# Mutating a minibinder against the ParE toxin

The target is the bacterial plasmid stabilization protein ParE: MTAYGLSLAAEDDLRGIWRYTYDTWGAEQADKYFDQIEACCDAVGAGRARYKSFSALPDGVQIHRCERHYIVWLVGERPIIIAILHERMDFVQRLKDRF

The starting design is a 79-residue minibinder: QELTFKERRFLFKREVLEEQIAKAESDEELLELAALVTTRDDAEVFVEVAEELRRAGDPRAMLYRIAEMLKEKYKGLRQ

Here is the predicted structure of the unmutated complex.
């Protein structure tokens, strides 16, 4: 069991990131970027991620910027990552059905 | 149940490759996909997909030729 969980929606986000990065920059860059996302997720699970809260998000939701994406999770003893969204997305709109 | 990041990466690479192989309309297109394989991990993905397609009866002999080439180039695959 990892130090964090990934919701089904977050797993789909991760799949899309892989595909986009692979299609745009190739396998080597996709591998490097995936390693960076993994390190950020590990930091969330360990309680080491610097986080923010936004007033547009419910209490108990935190975010961390990982490279060009935001990692969004539900706080708790074992955080559940509910989204990994590109920095330019309207994450309020994208998150409204994930709570 | 829970996948590691390595297992997820393997799955996503496999999904992309399965789509690319399904879209390939010629041996030349399959060879173009093979030319993109530059690491042992990518070779493992290709070989695994090709072996599954062989078991499923896919008629394209070029897939199996590529898989054998990759096994030879990257000796010790599946160890």
């Amino acid at each position: 069991m990892t130090a964090y969980g990934l919701s089904l929606a977050a797993e789909d986000d991760l799949r899309g990131i892989w595909r986009y990065t692979y299609d745009t920059w190739g396998a080597e860059q996709a591998d490097k970027y995936f390693d960076q996302i993994e390190a950020c997720c590990d930091a969330v699970g360990a309680g080491r991620a610097r986080y923010k809260s936004f007033s547009a998000l419910p209490d108990g939701v935190q975010i961390h910027r990982c490279e060009r994406h935001y990692i969004v999770w539900l706080v708790g003893e074992r955080p559940i990552i509910i989204a990994i969204l590109h920095e330019r997305m309207d994450f309020v709109q994208r998150l409204k059905d994930r709570f | 149940q829970e996948l590691t990041f390595k297992e997820r990466r393997f799955l996503f690479k496999r999904e992309v490759l399965e789509e690319q192989i399904a879209k390939a309309e010629s041996d030349e297109e399959l060879l173009e996909l093979a030319a993109l394989v530059t690491t042992r991990d990518d070779a493992e993905v290709f070989v695994e997909v090709a072996e599954e397609l062989r078991r499923a009866g896919d008629p394209r002999a070029m897939l199996y030729r590529i898989a054998e080439m990759l096994k030879e180039k990257y000796k010790g695959l599946r160890q």

The site is mostly helical. ParE presents a nonpolar patch of L14, W18, F34 and I37, with Y22 to one side, bordered by basic R15 and R19 and acidic E11, D23, D31, D35 and E38. The binder lays its first helix across this surface.

All structures and outcomes here come from a predictive model rather than measurement, and real binding may differ. Mutations are always in the binder, and each design is built on and compared with the incumbent, the best design so far.

## F12R

Binder F12 rests against ParE's L14, R15, W18 and F34. Predicted binding with F12R worsens sharply. The model cannot place the binder reliably, probably because a charge now faces a largely nonpolar patch beside the target's R15.

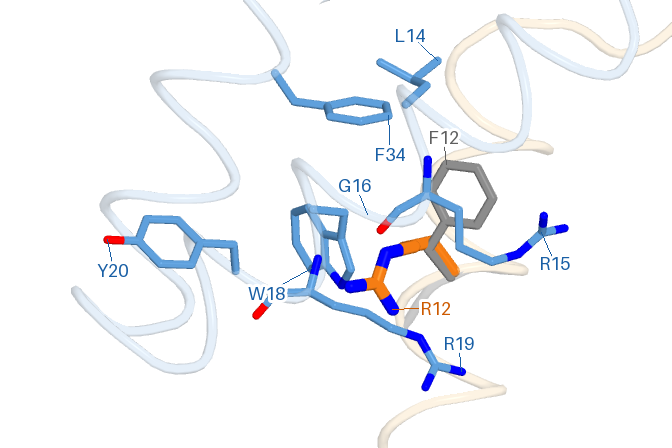
F12R laid onto the incumbent's pose near target L14, R15, W18 and F34, with the old side chain gray, the new one orange and target residues blue. In every panel, a dashed line is a polar contact in that particular model; the text counts only contacts that most of the models share.

## F5L/R9D/V16A

Binder F5 contacts ParE's L14, F34, I37, E38 and C41. Binder R9 lies on target W18 and F34 and pairs with D31 and D35, while V16 touches target Y22. The variant is predicted to be strongly affinity-lowering, and no dependable pose emerges. An aspartate facing acids is a plausible cause, but the two shortened nonpolar side chains may share responsibility.

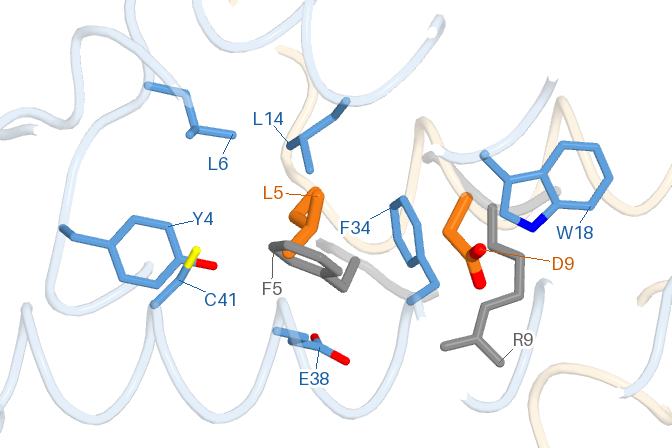
F5L and R9D near target L14, W18, F34 and E38.

## V16T

Binder V16 touches only ParE's Y22. With V16T, binding rises, according to the model. Threonine keeps that contact, reaches target R19 and hydrogen-bonds to W18. It seems to suit this partly polar spot by offering valine's shape with a hydroxyl. This design becomes the incumbent.

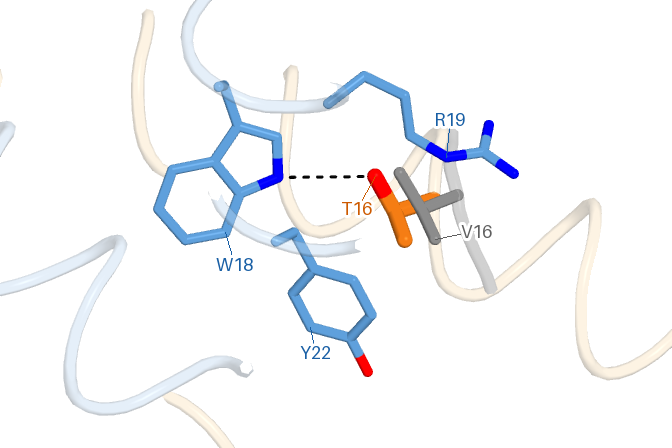
V16T with target W18, R19 and Y22.

## Q20W

Binder Q20 lies against ParE's Y22 and hydrogen-bonds to it. Binding with Q20W is expected to worsen greatly. Tryptophan contacts target Y22 and D23 but loses the hydrogen bond. Binder D42 gains one to Y22, while R9 loses a salt bridge to target E38. The bulky ring may fit this polar edge poorly and shift the binder.

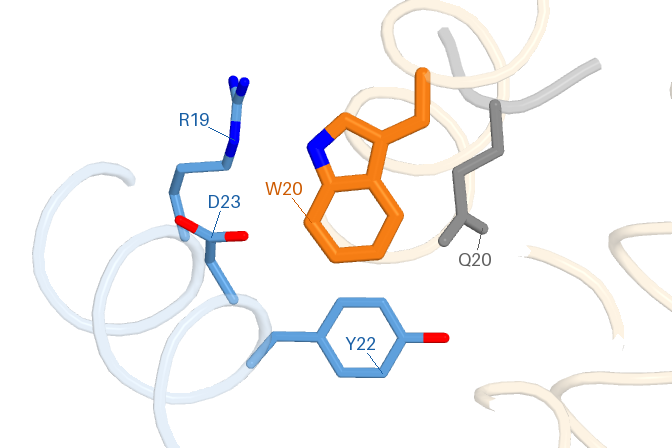
Q20W with target R19, Y22 and D23.

## F10R/E19D

Binder F10 has no persistent target contact, and E19 forms a salt bridge with ParE's R19. The variant is modelled as affinity-enhancing. Binder R10 also stays clear of the target, and the shorter D19 keeps the bridge, so the contacts do not explain the gain. Both mutations are carried forward.

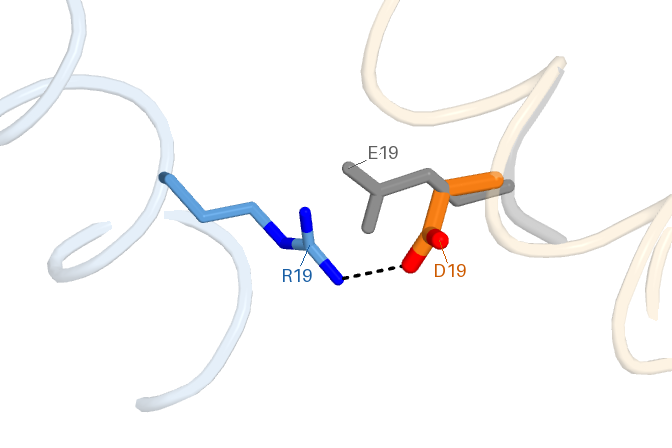
E19D with target R19.

## K13R

Binder K13 lies on ParE's W18 and pairs with D31. With K13R, computed binding holds steady. Arginine does both jobs, as expected of another long, positive side chain, while nearby hydrogen bonds rearrange. The incumbent keeps lysine.

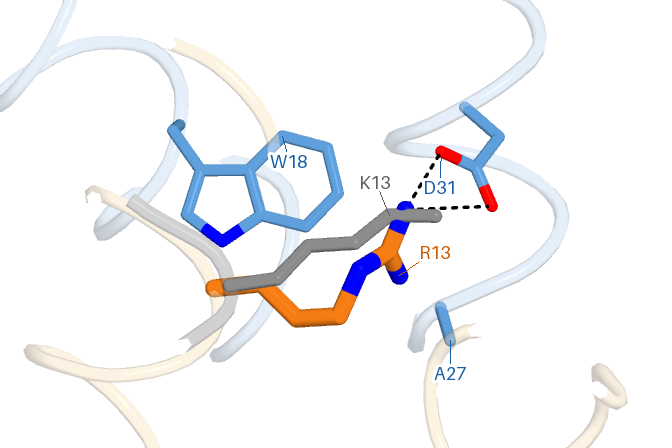
K13R with target W18, A27 and D31.

## L3R/F12P/K23I

Binder L3 grazes ParE's E11, F12 covers the nonpolar patch, and K23 sits near the like-charged target R19. Predicted binding with L3R/F12P/K23I worsens severely, and the binder's position becomes uncertain. Proline is the likeliest cause, since it removes the aromatic ring and tends to break helices, but it is not tested alone.

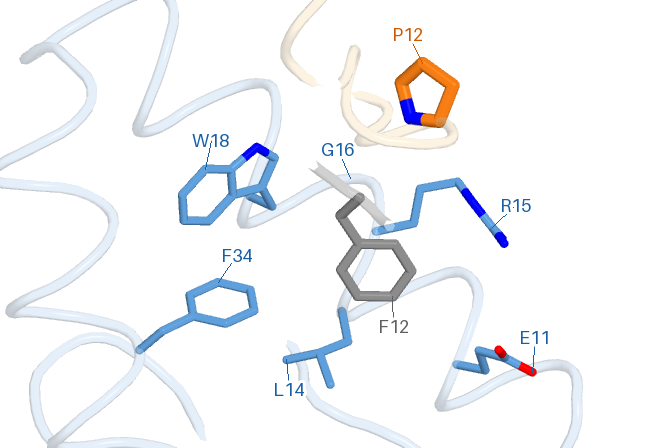
F12P laid onto the incumbent's pose near target L14, R15, W18 and F34.

## F5M

In the incumbent, binder F5 meets ParE's L14, F34, I37 and E38. Variant F5M is predicted to be affinity-preserving. Methionine retains all but I37, and binder K6 loses a salt bridge to target E38. A flexible nonpolar chain apparently serves as well as a ring here. The incumbent is unchanged.

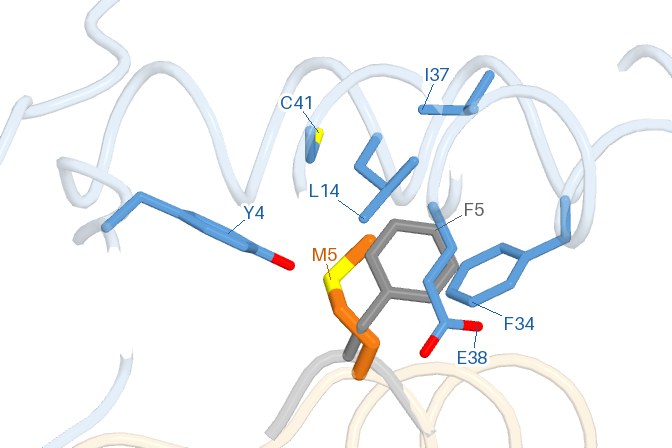
F5M with target L14, F34, I37 and E38.

## E2K/F5Y

Binder E2 pairs with ParE's R78, and F5 sits among L14, F34, I37 and E38. With E2K/F5Y, binding drops in the model. Lysine makes no lasting contact, whereas tyrosine keeps the packing and adds hydrogen bonds to the backbone of target F34 and E38. Either reversing the charge near R78 or burying a hydroxyl could be costly.

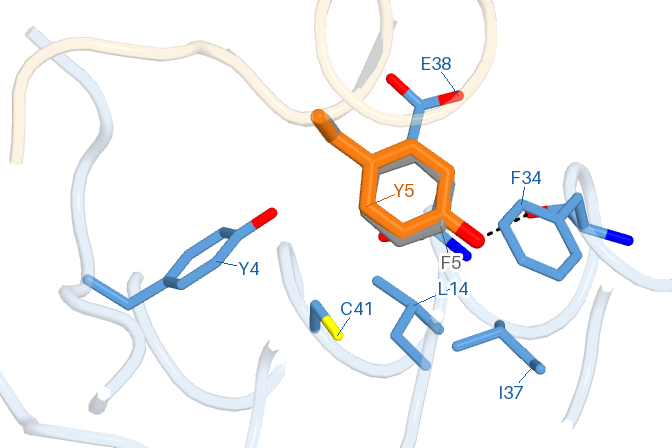
F5Y with target L14, F34, I37 and E38.

## E2D/R9K/E15K

Binder E2 pairs with ParE's R78, and E15 with its R15. Binder R9 lies on target W18 and F34, bridges D31, D35 and E38, and hydrogen-bonds to the D31 backbone. Binding with these mutations is predicted to worsen substantially. Binder D2 and K15 both disengage, and K9 loses E38 and the backbone bond. The combined loss of charge pairing probably explains the fall, though no single mutation is isolated.

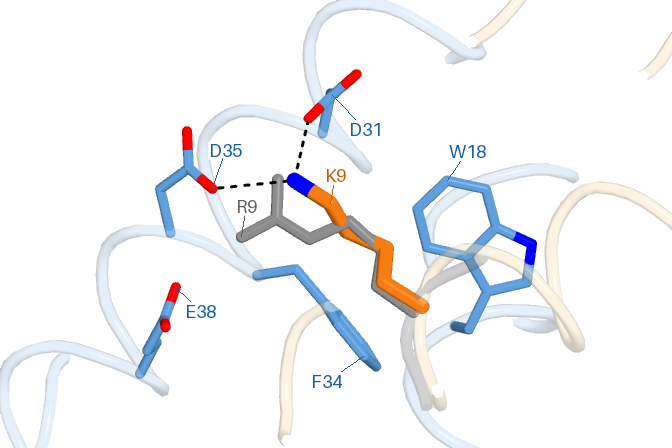
R9K with target W18, D31, F34, D35 and E38.

## R8L

Binder R8 contacts ParE's L6 and forms a salt bridge with E11. Variant R8L is computed to be affinity-enhancing. Leucine touches only E11, binder F5 regains target C41, and several other packing contacts lapse. The contacts offer no clear explanation, although leucine may stabilize the helix better than an exposed salt bridge helps binding. R8L joins the incumbent.

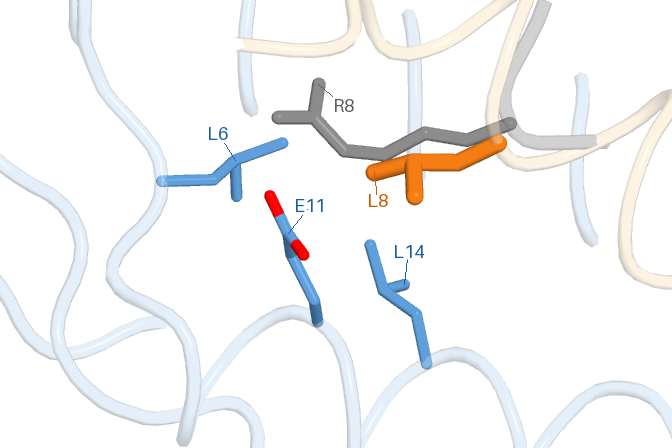
R8L with target L6, E11 and L14.

## F12H

Binder F12 still spans ParE's L14, R15, W18 and F34. With F12H, modelled binding drops. Histidine gains a hydrogen bond involving the backbone with target W18 but loses F34, and binder Q20 loses its hydrogen bond to target Y22. The smaller, more polar ring probably covers the patch less well.

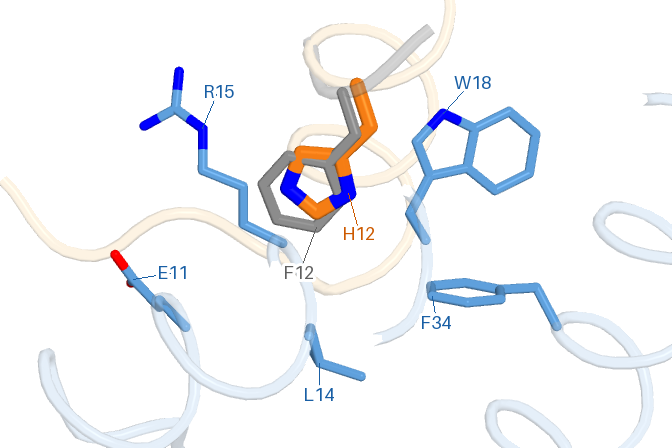
F12H with target L14, R15, W18 and F34.

## F12E/E15W/K23A

Binder F12 occupies the nonpolar patch, E15 pairs with ParE's R15, and K23 lies near its R19. Predicted binding with F12E/E15W/K23A worsens. Binder E12 gives up target L14 and F34 and pairs with R19, which binder D19 releases. Binder W15 settles on target R19 and Y22, and A23 makes no stable contact. Lost nonpolar packing would fit the other results at position 12, but the mutations cannot be separated.

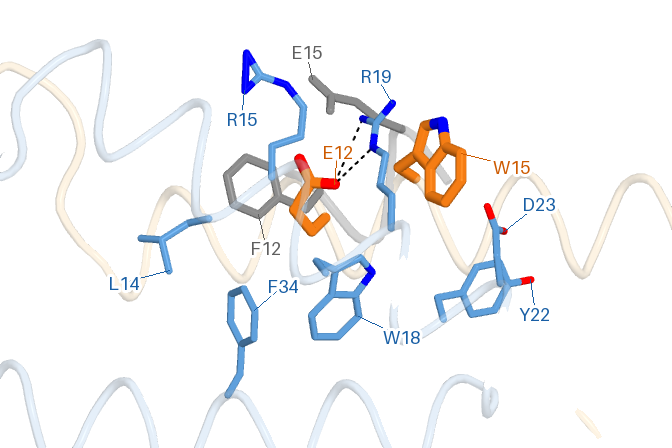
F12E and E15W with target L14, R15, W18, R19, Y22 and F34.

## F5M/K13R/Q20K

Binder F5 contacts ParE's L14, F34, I37, E38 and C41, K13 engages W18 and D31, and Q20 hydrogen-bonds to Y22. The variant is predicted to be affinity-enhancing. Binder M5 keeps target L14, F34 and E38, and R13 keeps lysine's partners. Binder K20 lies on target Y22 and forms a salt bridge with D23, despite approaching the like-charged R19. F5M and K13R were each neutral on an earlier incumbent, which points to K20 without proving it responsible. All three are carried forward.

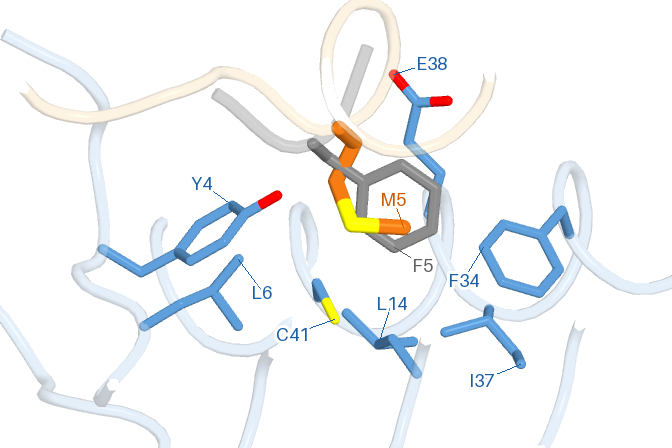
F5M with target L14, F34, I37, E38 and C41.

## E2T

Binder E2, in the N-terminal loop, pairs with ParE's R78. With E2T, binding holds steady, according to the model. Threonine makes no persistent contact, so this peripheral salt bridge appears dispensable, and its loss alone is unlikely to explain the earlier declines involving position 2. The incumbent keeps E2.

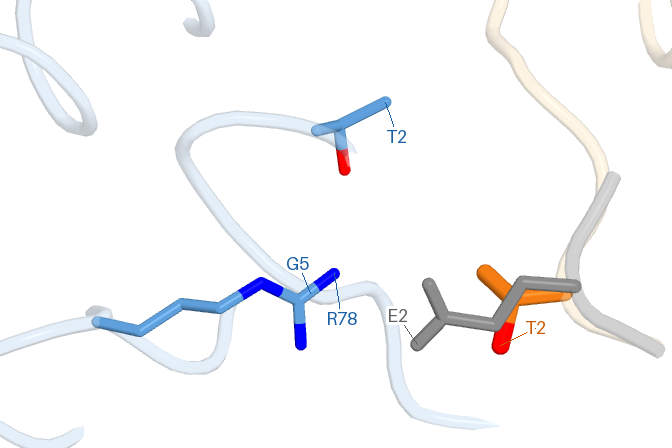
E2T with target T2, G5 and R78.

## D42Q

D42, in the binder's third helix, now touches ParE's Y22 and hydrogen-bonds to it. Binding with D42Q is expected to worsen markedly. Glutamine bonds to target D31 instead, and binder T39 loses target A27 and E28. The short carboxylate probably holds this part of the binder in place through Y22.

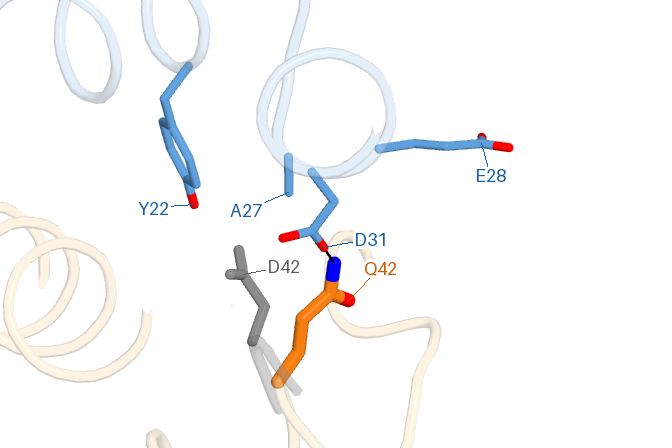
D42Q with target Y22, A27, E28 and D31.

## What the predictions favor against ParE

The best design carries F5M/R8L/F10R/K13R/V16T/E19D/Q20K. It is predicted to bind far better than the start, with a confidently modelled interface.

Its sequence is: QELTMKELRRLFRRETLEDKIAKAESDEELLELAALVTTRDDAEVFVEVAEELRRAGDPRAMLYRIAEMLKEKYKGLRQ

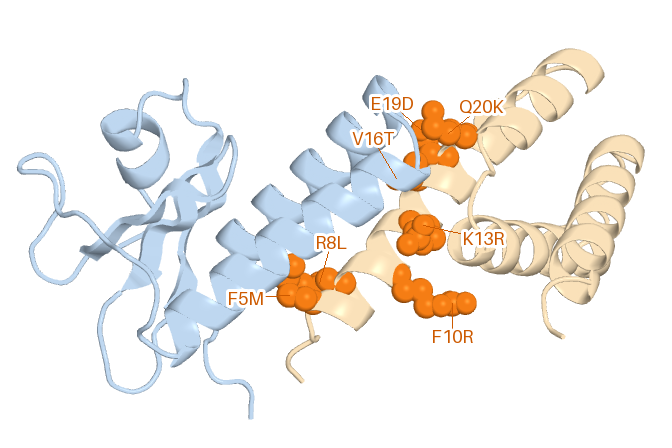
The final complex, with the target pale blue, the binder pale orange and side chains that differ from the start as orange spheres.

The predictions favor a helix with phenylalanine at position 12, covering ParE's L14, W18 and F34, and phenylalanine or methionine at position 5. Leucine is preferred to arginine at position 8, and threonine to valine at position 16, beside target W18.

Around this core, the best design matches the target's charges. Binder R9 and a lysine or arginine at position 13 face the acidic side around target D31, binder E15 and D19 meet target R15 and R19, and binder K20 reaches target D23. Of these, positions 9, 15 and 19 were changed only in combination, so their individual weight is uncertain. Binder D42 supports the interface at target Y22, while the salt bridge at position 2 appears optional.

The predictions argue against charged or polar residues at position 12, tryptophan at 20 and glutamine at 42. More tentatively, they disfavor proline in the binding helix and charge reversals at positions 9 and 15.